Researcher: The target is an NlpE N-terminal domain-containing protein from Chitinophaga: MHMKPFSLLLIAGAALAVSCQQSGTTTDHTSDSTLTQGDTATTASTSPLATGLQCFTQVVGKDTAFLHLEAANDSISGQLEYHRYEKDSNKGDIKGSLQGNIITVQYHFMSEGMMSTRQEVFKLDGERLYAGLPASFDEQGAPVFEKDPANIKFDTTPFVKVPCP

The starting nanobody, numbered sequentially along its chain, is: QVQLVESGGGMVQPGGSLRLSCAASGFSISEFRMSWVRRAPGKGPEWVSTINPYDGAASYAESVEGRFTISRDNAKNTLYLQMNSLKPEDTALYYCAKFWFLASPNPRKYWGQGTQVTVSS

Predicted structure:
Amino acid sequence: MHMKPFSLLLIAGAALAVSCQQSGTTTDHTSDSTLTQGDTATTASTSPLATGLQCFTQVVGKDTAFLHLEAANDSISGQLEYHRYEKDSNKGDIKGSLQGNIITVQYHFMSEGMMSTRQEVFKLDGERLYAGLPASFDEQGAPVFEKDPANIKFDTTPFVKVPCP
Amino acid sequence: QVQLVESGGGMVQPGGSLRLSCAASGFSISEFRMSWVRRAPGKGPEWVSTINPYDGAASYAESVEGRFTISRDNAKNTLYLQMNSLKPEDTALYYCAKFWFLASPNPRKYWGQGTQVTVSS
Repeated sequence: MHMKPFSLLLIAGAALAVSCQQSGTTTDHTSDSTLTQGDTATTASTSPLATGLQCFTQVVGKDTAFLHLEAANDSISGQLEYHRYEKDSNKGDIKGSLQGNIITVQYHFMSEGMMSTRQEVFKLDGERLYAGLPASFDEQGAPVFEKDPANIKFDTTPFVKVPCP
Repeated sequence: QVQLVESGGGMVQPGGSLRLSCAASGFSISEFRMSWVRRAPGKGPEWVSTINPYDGAASYAESVEGRFTISRDNAKNTLYLQMNSLKPEDTALYYCAKFWFLASPNPRKYWGQGTQVTVSS
């Protein structure tokens, strides 16, 4: 029911790709260094994360995680999987946004027959993502992150970019 | 069966030091993320420090960075927290935790019973 009308919006992707390609190369001059009167040079560094589907994996000891994310400008969606050695696995959807190099999402996952929701934070650094470490936990045990991203501490083991399956 | 037993807590004056220990059994701490978490009176749990498996890379909460050091002895299967320059706000029940909880619906499943640290003049 919900899937049919919105899944078919892939049509927009094809139409947009054609129009963007033809207009991008018709600019008469290379104004990369000559920023005349508020040139669009600021748009060149707007997104540190490529548009489209990207995949990342993290290995920490015997635990692994896999992240499928789709970026559209500042919107983030996708899937996140955690596979703990000989223990619980969980898998679910993420949805959120990118601000600067910080990705903030809500992770909705099924574990042991129960749906749960947790905030997750990632710092983008090149082709690597670093998971944010919580500052505290609420009464339900969910992570609570520092509000100012500059105060968030990050994992030292990256999620590294890999080909999507 | 996983079991974690914390020890080494006690009363200490501000500026003092303590070393906490966490004896682990039922698994090898070298293969998992191990963390310290603390709960101050009337507050929820607060993450303190994490040490990664194998390479021992460590991370610390802003409030303890530079004063606390997480370490482990794989031969004794024991996790440590060296706490220096202690402040009254470090007063808390300190827990050792297997698995950093981030994507777990029941994060306390893998915590020990805790050891009390009290910093008062």

Modeller: All structures and binding outcomes here are computed predictions, with none measured.

Researcher: Does A103V/P107S enhance the nanobody's binding to the target?

Modeller: No, it greatly reduces predicted binding. In the starting binder's CDR3, A103 rests against target Y82 and Y107 and hydrogen-bonds through its backbone to target N90, while P107 lies on target G141. The variant has no reliable pose. Valine may crowd the site, or serine may loosen the loop, but neither edit is isolated.

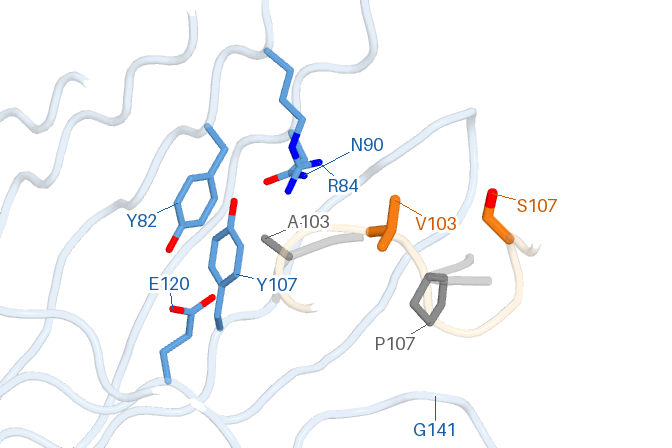
A103V/P107S laid onto the earlier pose, with old side chains gray, new ones orange, and target residues including Y82, Y107 and G141 blue. The close-ups each come from a single predicted structure, whose polar contacts are dashed; the text goes by what most predictions agree on, which may be fewer bonds.

Researcher: How does R33Q stack up against the running best?

Modeller: Far behind in predicted binding. R33, in CDR1, lies against target V60 and forms a salt bridge with target D155. With neutral glutamine, the binder cannot be placed with confidence, suggesting that the charge pair is an anchor.

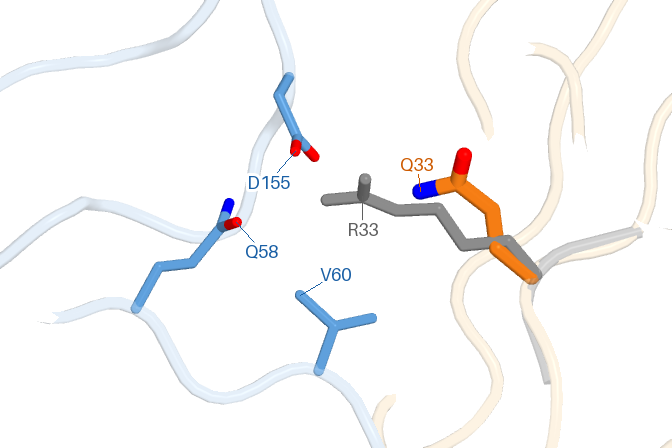
R33Q laid onto the earlier pose, beside target Q58, V60 and D155.

Researcher: Is L102K a stronger binder than the running best?

Modeller: No, it is predicted to be much weaker. L102, in CDR3, only brushes a target patch that includes R118, E120, P134 and F145. The lysine variant finds no dependable pose, perhaps because a charged group is costly to strip of water there.

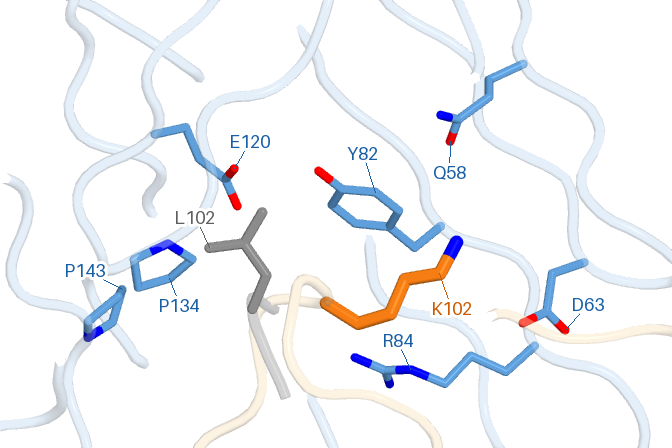
L102K near target Y82, R84, E120 and P134.

Researcher: Weaker or stronger: the binder with W100M/F101Y?

Modeller: Neither, by prediction, so the starting design stays. In CDR3, methionine keeps tryptophan's contact with target P134 and adds target F137. Tyrosine trades phenylalanine's packing against F137 for a hydrogen bond to target R118. These exchanges may roughly cancel.

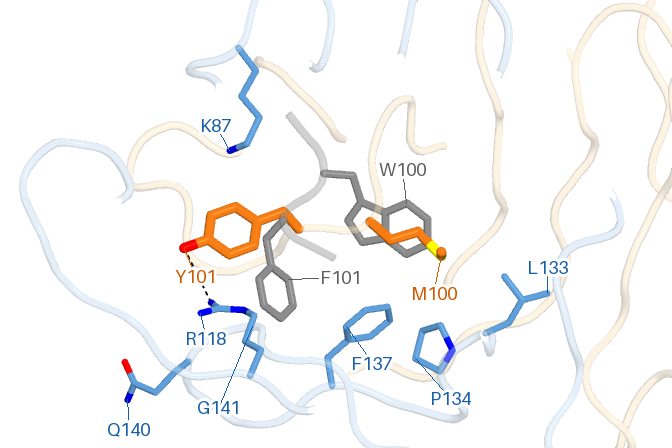
W100M/F101Y with target R118, P134 and F137.

Researcher: Is S104G likely to gain or lose affinity?

Modeller: It is expected to lose affinity. The backbone of S104, in CDR3, hydrogen-bonds to target R118, whereas glycine holds no lasting contact. The pose shifts, and the losses include binder E31's salt bridge to target K62. Glycine's flexibility may unsettle the loop.

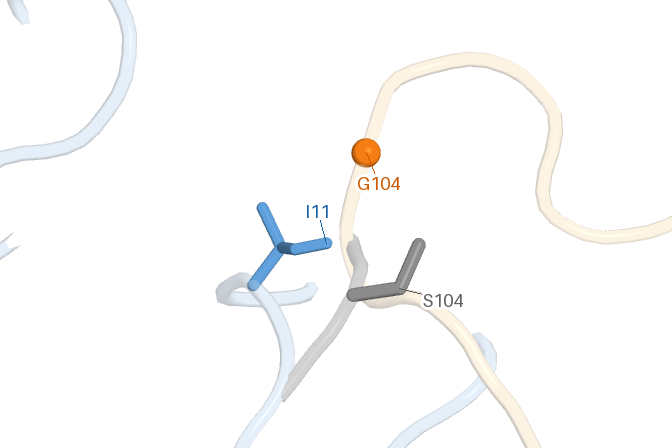
S104G with target I11, the old binder laid onto the new pose.

Researcher: Is binding diminished with L102F?

Modeller: No, predicted binding is about the same. Where leucine only skims the surface, phenylalanine settles against target Y82. The site seems to accept an aromatic ring without rewarding it, and the edit is not kept.

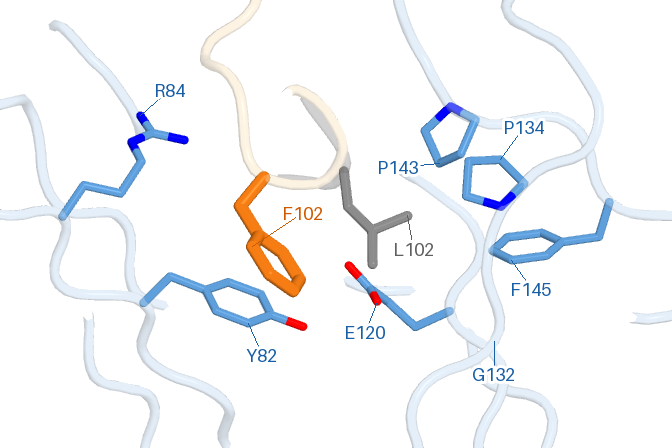
L102F among target Y82, E120, P134 and F145.

Researcher: Does E31V/P105I enhance binding?

Modeller: No, modelled binding falls sharply. E31, in CDR1, packs and forms a salt bridge with target K62, and P105, in CDR3, sits against target S111. No trustworthy pose remains. Valine removes a charge and isoleucine removes proline's backbone constraint, so either could be responsible.

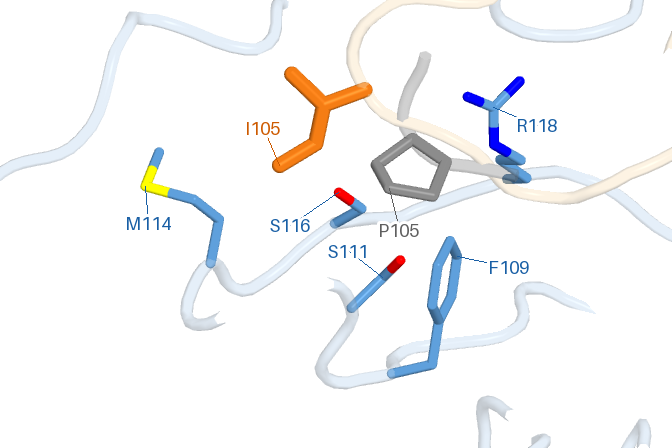
P105I near target F109, S111 and R118.

Researcher: How does P107N compare with the running best?

Modeller: Behind it in the predictions. Proline's contact with target G141 gives way to an asparagine hydrogen bond with target E112. The binder shifts, gaining contacts with target Q58 and T156 but losing the backbone bond from its S104 to target R118. Proline's shaping of CDR3 may matter more than the new bonds.

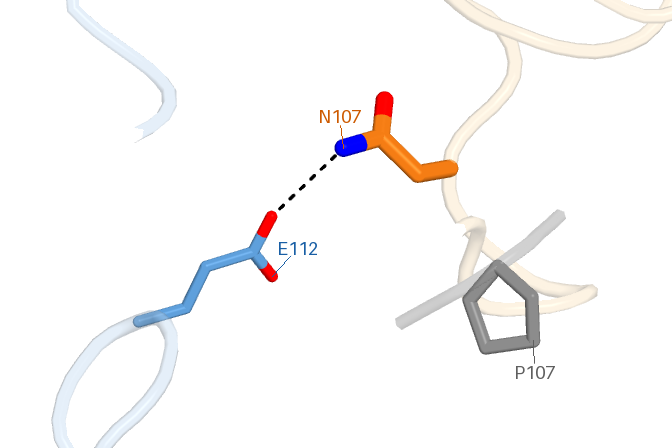
P107N with target E112, the old binder laid onto the new pose.

Researcher: Is the E31K variant a stronger binder?

Modeller: No, it is computed to be far weaker. The glutamate paired with target K62 becomes another positive residue, and the binder's placement turns uncertain. Attraction probably gives way to repulsion.

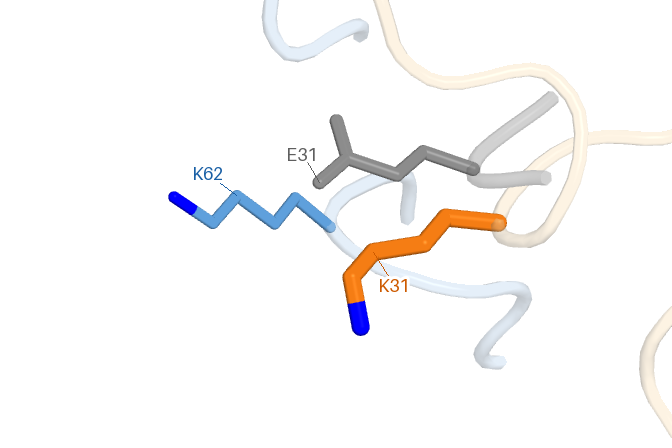
E31K beside target K62.

Researcher: Weaker or stronger with P53L?

Modeller: Weaker, as modelled. P53, in CDR2, lies across target V60 and G61, while leucine meets only V60. W100M/F101Y also loses the G61 contact, yet stays level, so proline's effect on loop shape may be the better explanation.

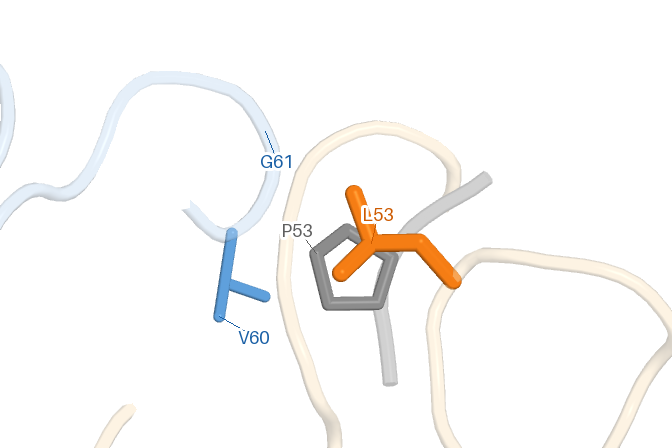
P53L beside target V60 and G61.

Researcher: Would R33E/F101L gain or lose affinity?

Modeller: It is predicted to lose a great deal. Glutamate reverses the charge facing target D155, and leucine removes the ring lying on target F137. No convincing pose emerges. Given R33Q, losing arginine could suffice, though leucine's share is unknown.

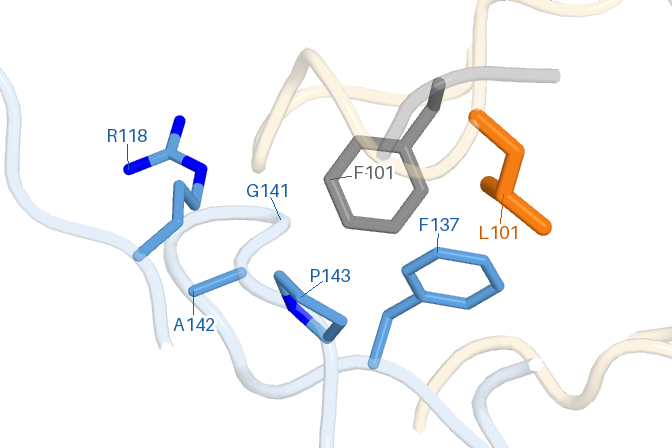
F101L laid onto the earlier pose, near target R118, F137 and P143.

Researcher: Is binding diminished in R33Q/W100P?

Modeller: Yes, predicted binding is severely diminished. The edits remove the arginine paired with target D155 and the tryptophan resting on target P134, leaving the pose unresolved. R33Q is already very damaging alone, so this says little about proline.

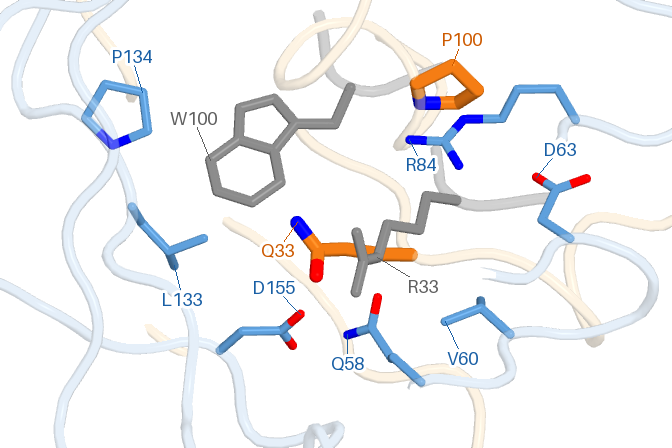
R33Q/W100P with target V60, P134 and D155.

Researcher: Does Y54F/A103P enhance binding?

Modeller: No, it reduces predicted binding. In CDR2, phenylalanine lies on target G61 just as tyrosine does. In CDR3, proline keeps alanine's contacts and adds packing against target F109 and R118, plus a hydrogen bond from its backbone to target R84. These richer contacts do not explain the decline, and neither edit can be blamed alone.

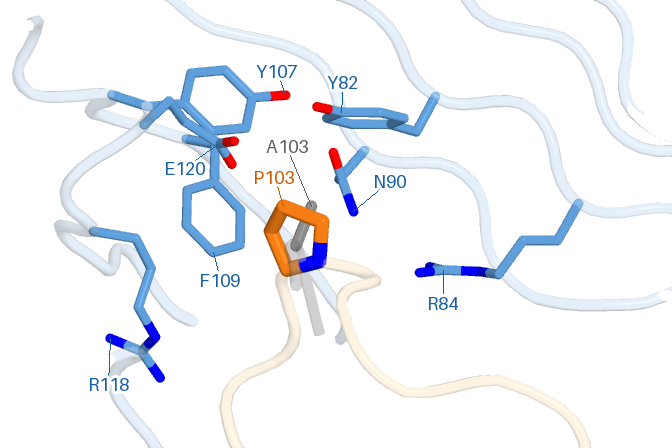
A103P among target Y82, R84, N90, Y107, F109 and R118.

Researcher: How does Y54N stack up against the running best?

Modeller: Far ahead in predicted binding, and it becomes the running best. In CDR2, tyrosine leans on target G61, whereas asparagine hydrogen-bonds to the backbone of target V59 and G61. A short amide plausibly suits this stretch of backbone better than a bulky ring. Binder R33 also gains a hydrogen bond to target Q58, and binder A57 meets target T156, although binder P53 leaves G61.

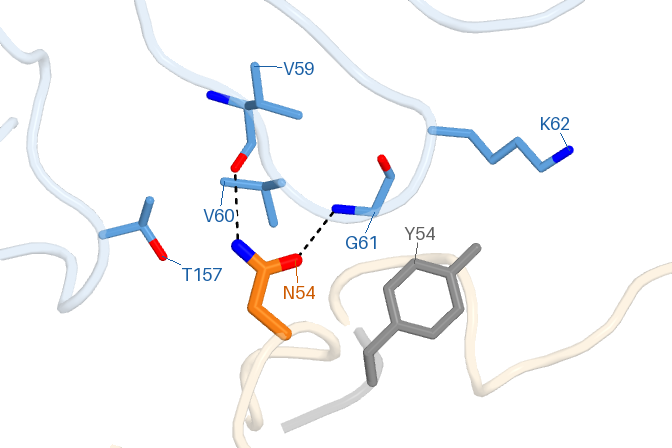
Y54N beside target V59, V60, G61 and K62.

Researcher: With Y54N carried forward, does adding E31D/L102F make a stronger binder?

Modeller: No, it is predicted to be about equivalent, and the pair is not kept. Aspartate preserves glutamate's salt bridge, packing and backbone hydrogen bond with target K62, suggesting that charge matters more there than length. Phenylalanine turns leucine's glancing contacts into packing against target Y82 and A131, while binder W100 loses its contact with target P134.

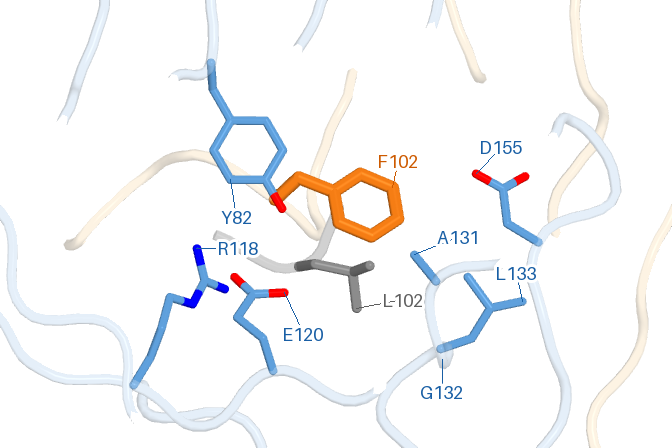
L102F near target Y82, E120, A131 and L133.

Researcher: Weaker or stronger: the running best with F101V/L102G?

Modeller: Stronger, as computed, so both edits join Y54N in the running best. In the Y54N design, binder F101 rests on target L133, and valine keeps that contact. Glycine, like leucine before it, only grazes the target. The pose shifts: binder F99 now lies against target P134 and F137, and binder N52 hydrogen-bonds to target D155, while binder R33 and W100 let go of target Q58 and P134, respectively. Less bulk or more flexibility may let CDR3 seat differently, but the two edits cannot be credited separately.

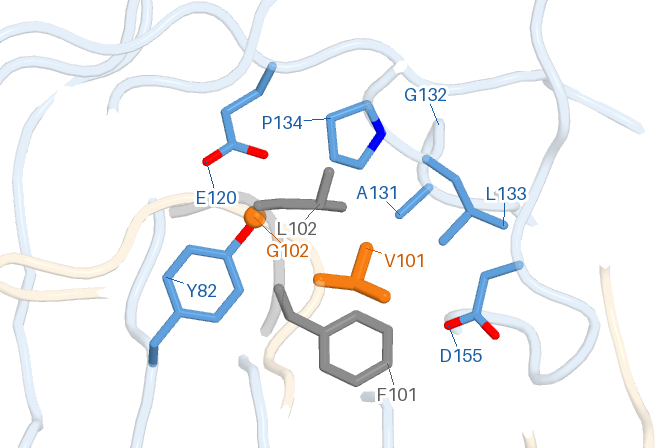
F101V/L102G with target Y82, E120, L133 and P134.

Researcher: Is adding P105Y/R108F likely to gain or lose affinity?

Modeller: It is expected to lose affinity. In CDR3, P105 sits against target D88 and S111, whereas tyrosine packs and hydrogen-bonds with target R84. Binder R108 touches target M1 and hydrogen-bonds to the backbone of target D138, whereas phenylalanine lies on target F137. Binder W100 also loses its bond to target D63, and binder A103 its contacts with target R84 and Y107. The new aromatic contacts may come at the expense of the rest of the loop.

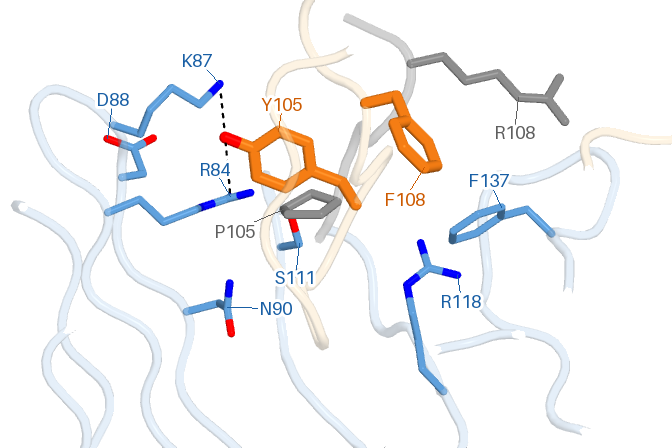
P105Y/R108F with target R84, D88, S111 and F137.

Researcher: Is binding diminished with R108Y?

Modeller: Yes, modelled binding is diminished. Tyrosine lies against target F137, giving up arginine's contacts with target M1 and the D138 backbone. Binder F99, W100 and S104 lose their contacts with target P134, D63 and D88, respectively. Arginine's long reach and hydrogen bonding may hold CDR3 in a way that a ring does not.

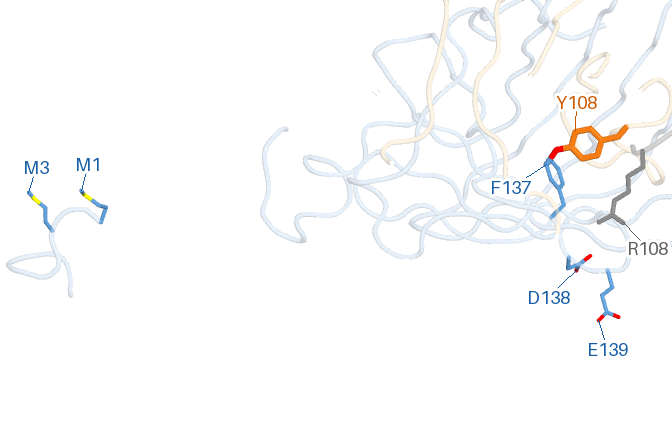
R108Y near target M1, F137 and D138.

Researcher: Which design is best overall?

Modeller: Y54N/F101V/L102G, which is predicted to bind far better than the start and has a confidently modelled interface: QVQLVESGGGMVQPGGSLRLSCAASGFSISEFRMSWVRRAPGKGPEWVSTINPNDGAASYAESVEGRFTISRDNAKNTLYLQMNSLKPEDTALYYCAKFWVGASPNPRKYWGQGTQVTVSS

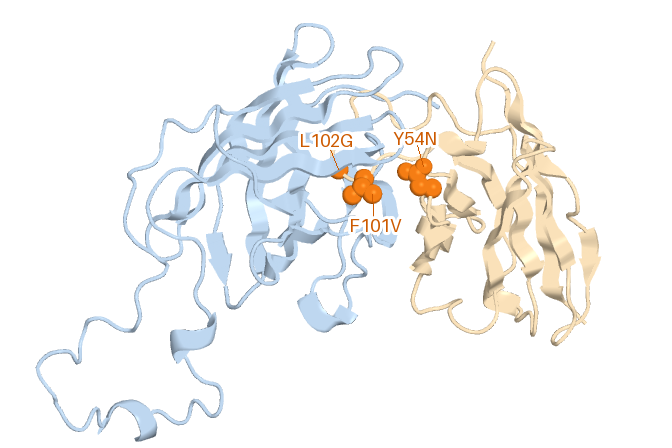
The whole final complex, with the target pale blue, the binder pale orange and the Y54N/F101V/L102G edits as orange spheres.

Researcher: What does this target want from a binder?

Modeller: The predictions favor complementary charges in CDR1: an acidic residue at binder position 31 for target K62, and arginine at 33 for target D155. In CDR2, they favor proline at 53 and asparagine over an aromatic ring at 54, beside binder N52, which hydrogen-bonds to target D155, T156 and T157.

In CDR3, they favor valine at 101 together with glycine at 102, with F99 lying on target P134 and F137. They also favor keeping the small A103 against target Y107 and F109, along with S104, the prolines at 105 and 107, and R108, although the evidence at 103 and 105 comes only from paired edits. The unedited framework contributes too: binder P45 and W47 bond to the backbone of target F137 and A135, and binder E62 and E65 pair with target K153.

The predictions disfavor reversing the charge at 31, neutralizing it at 33, and placing lysine at 102, glycine at 104 or an aromatic ring at 108. Extra contacts at an edited position are a poor guide on their own, since several designs gain them with no rise in predicted binding.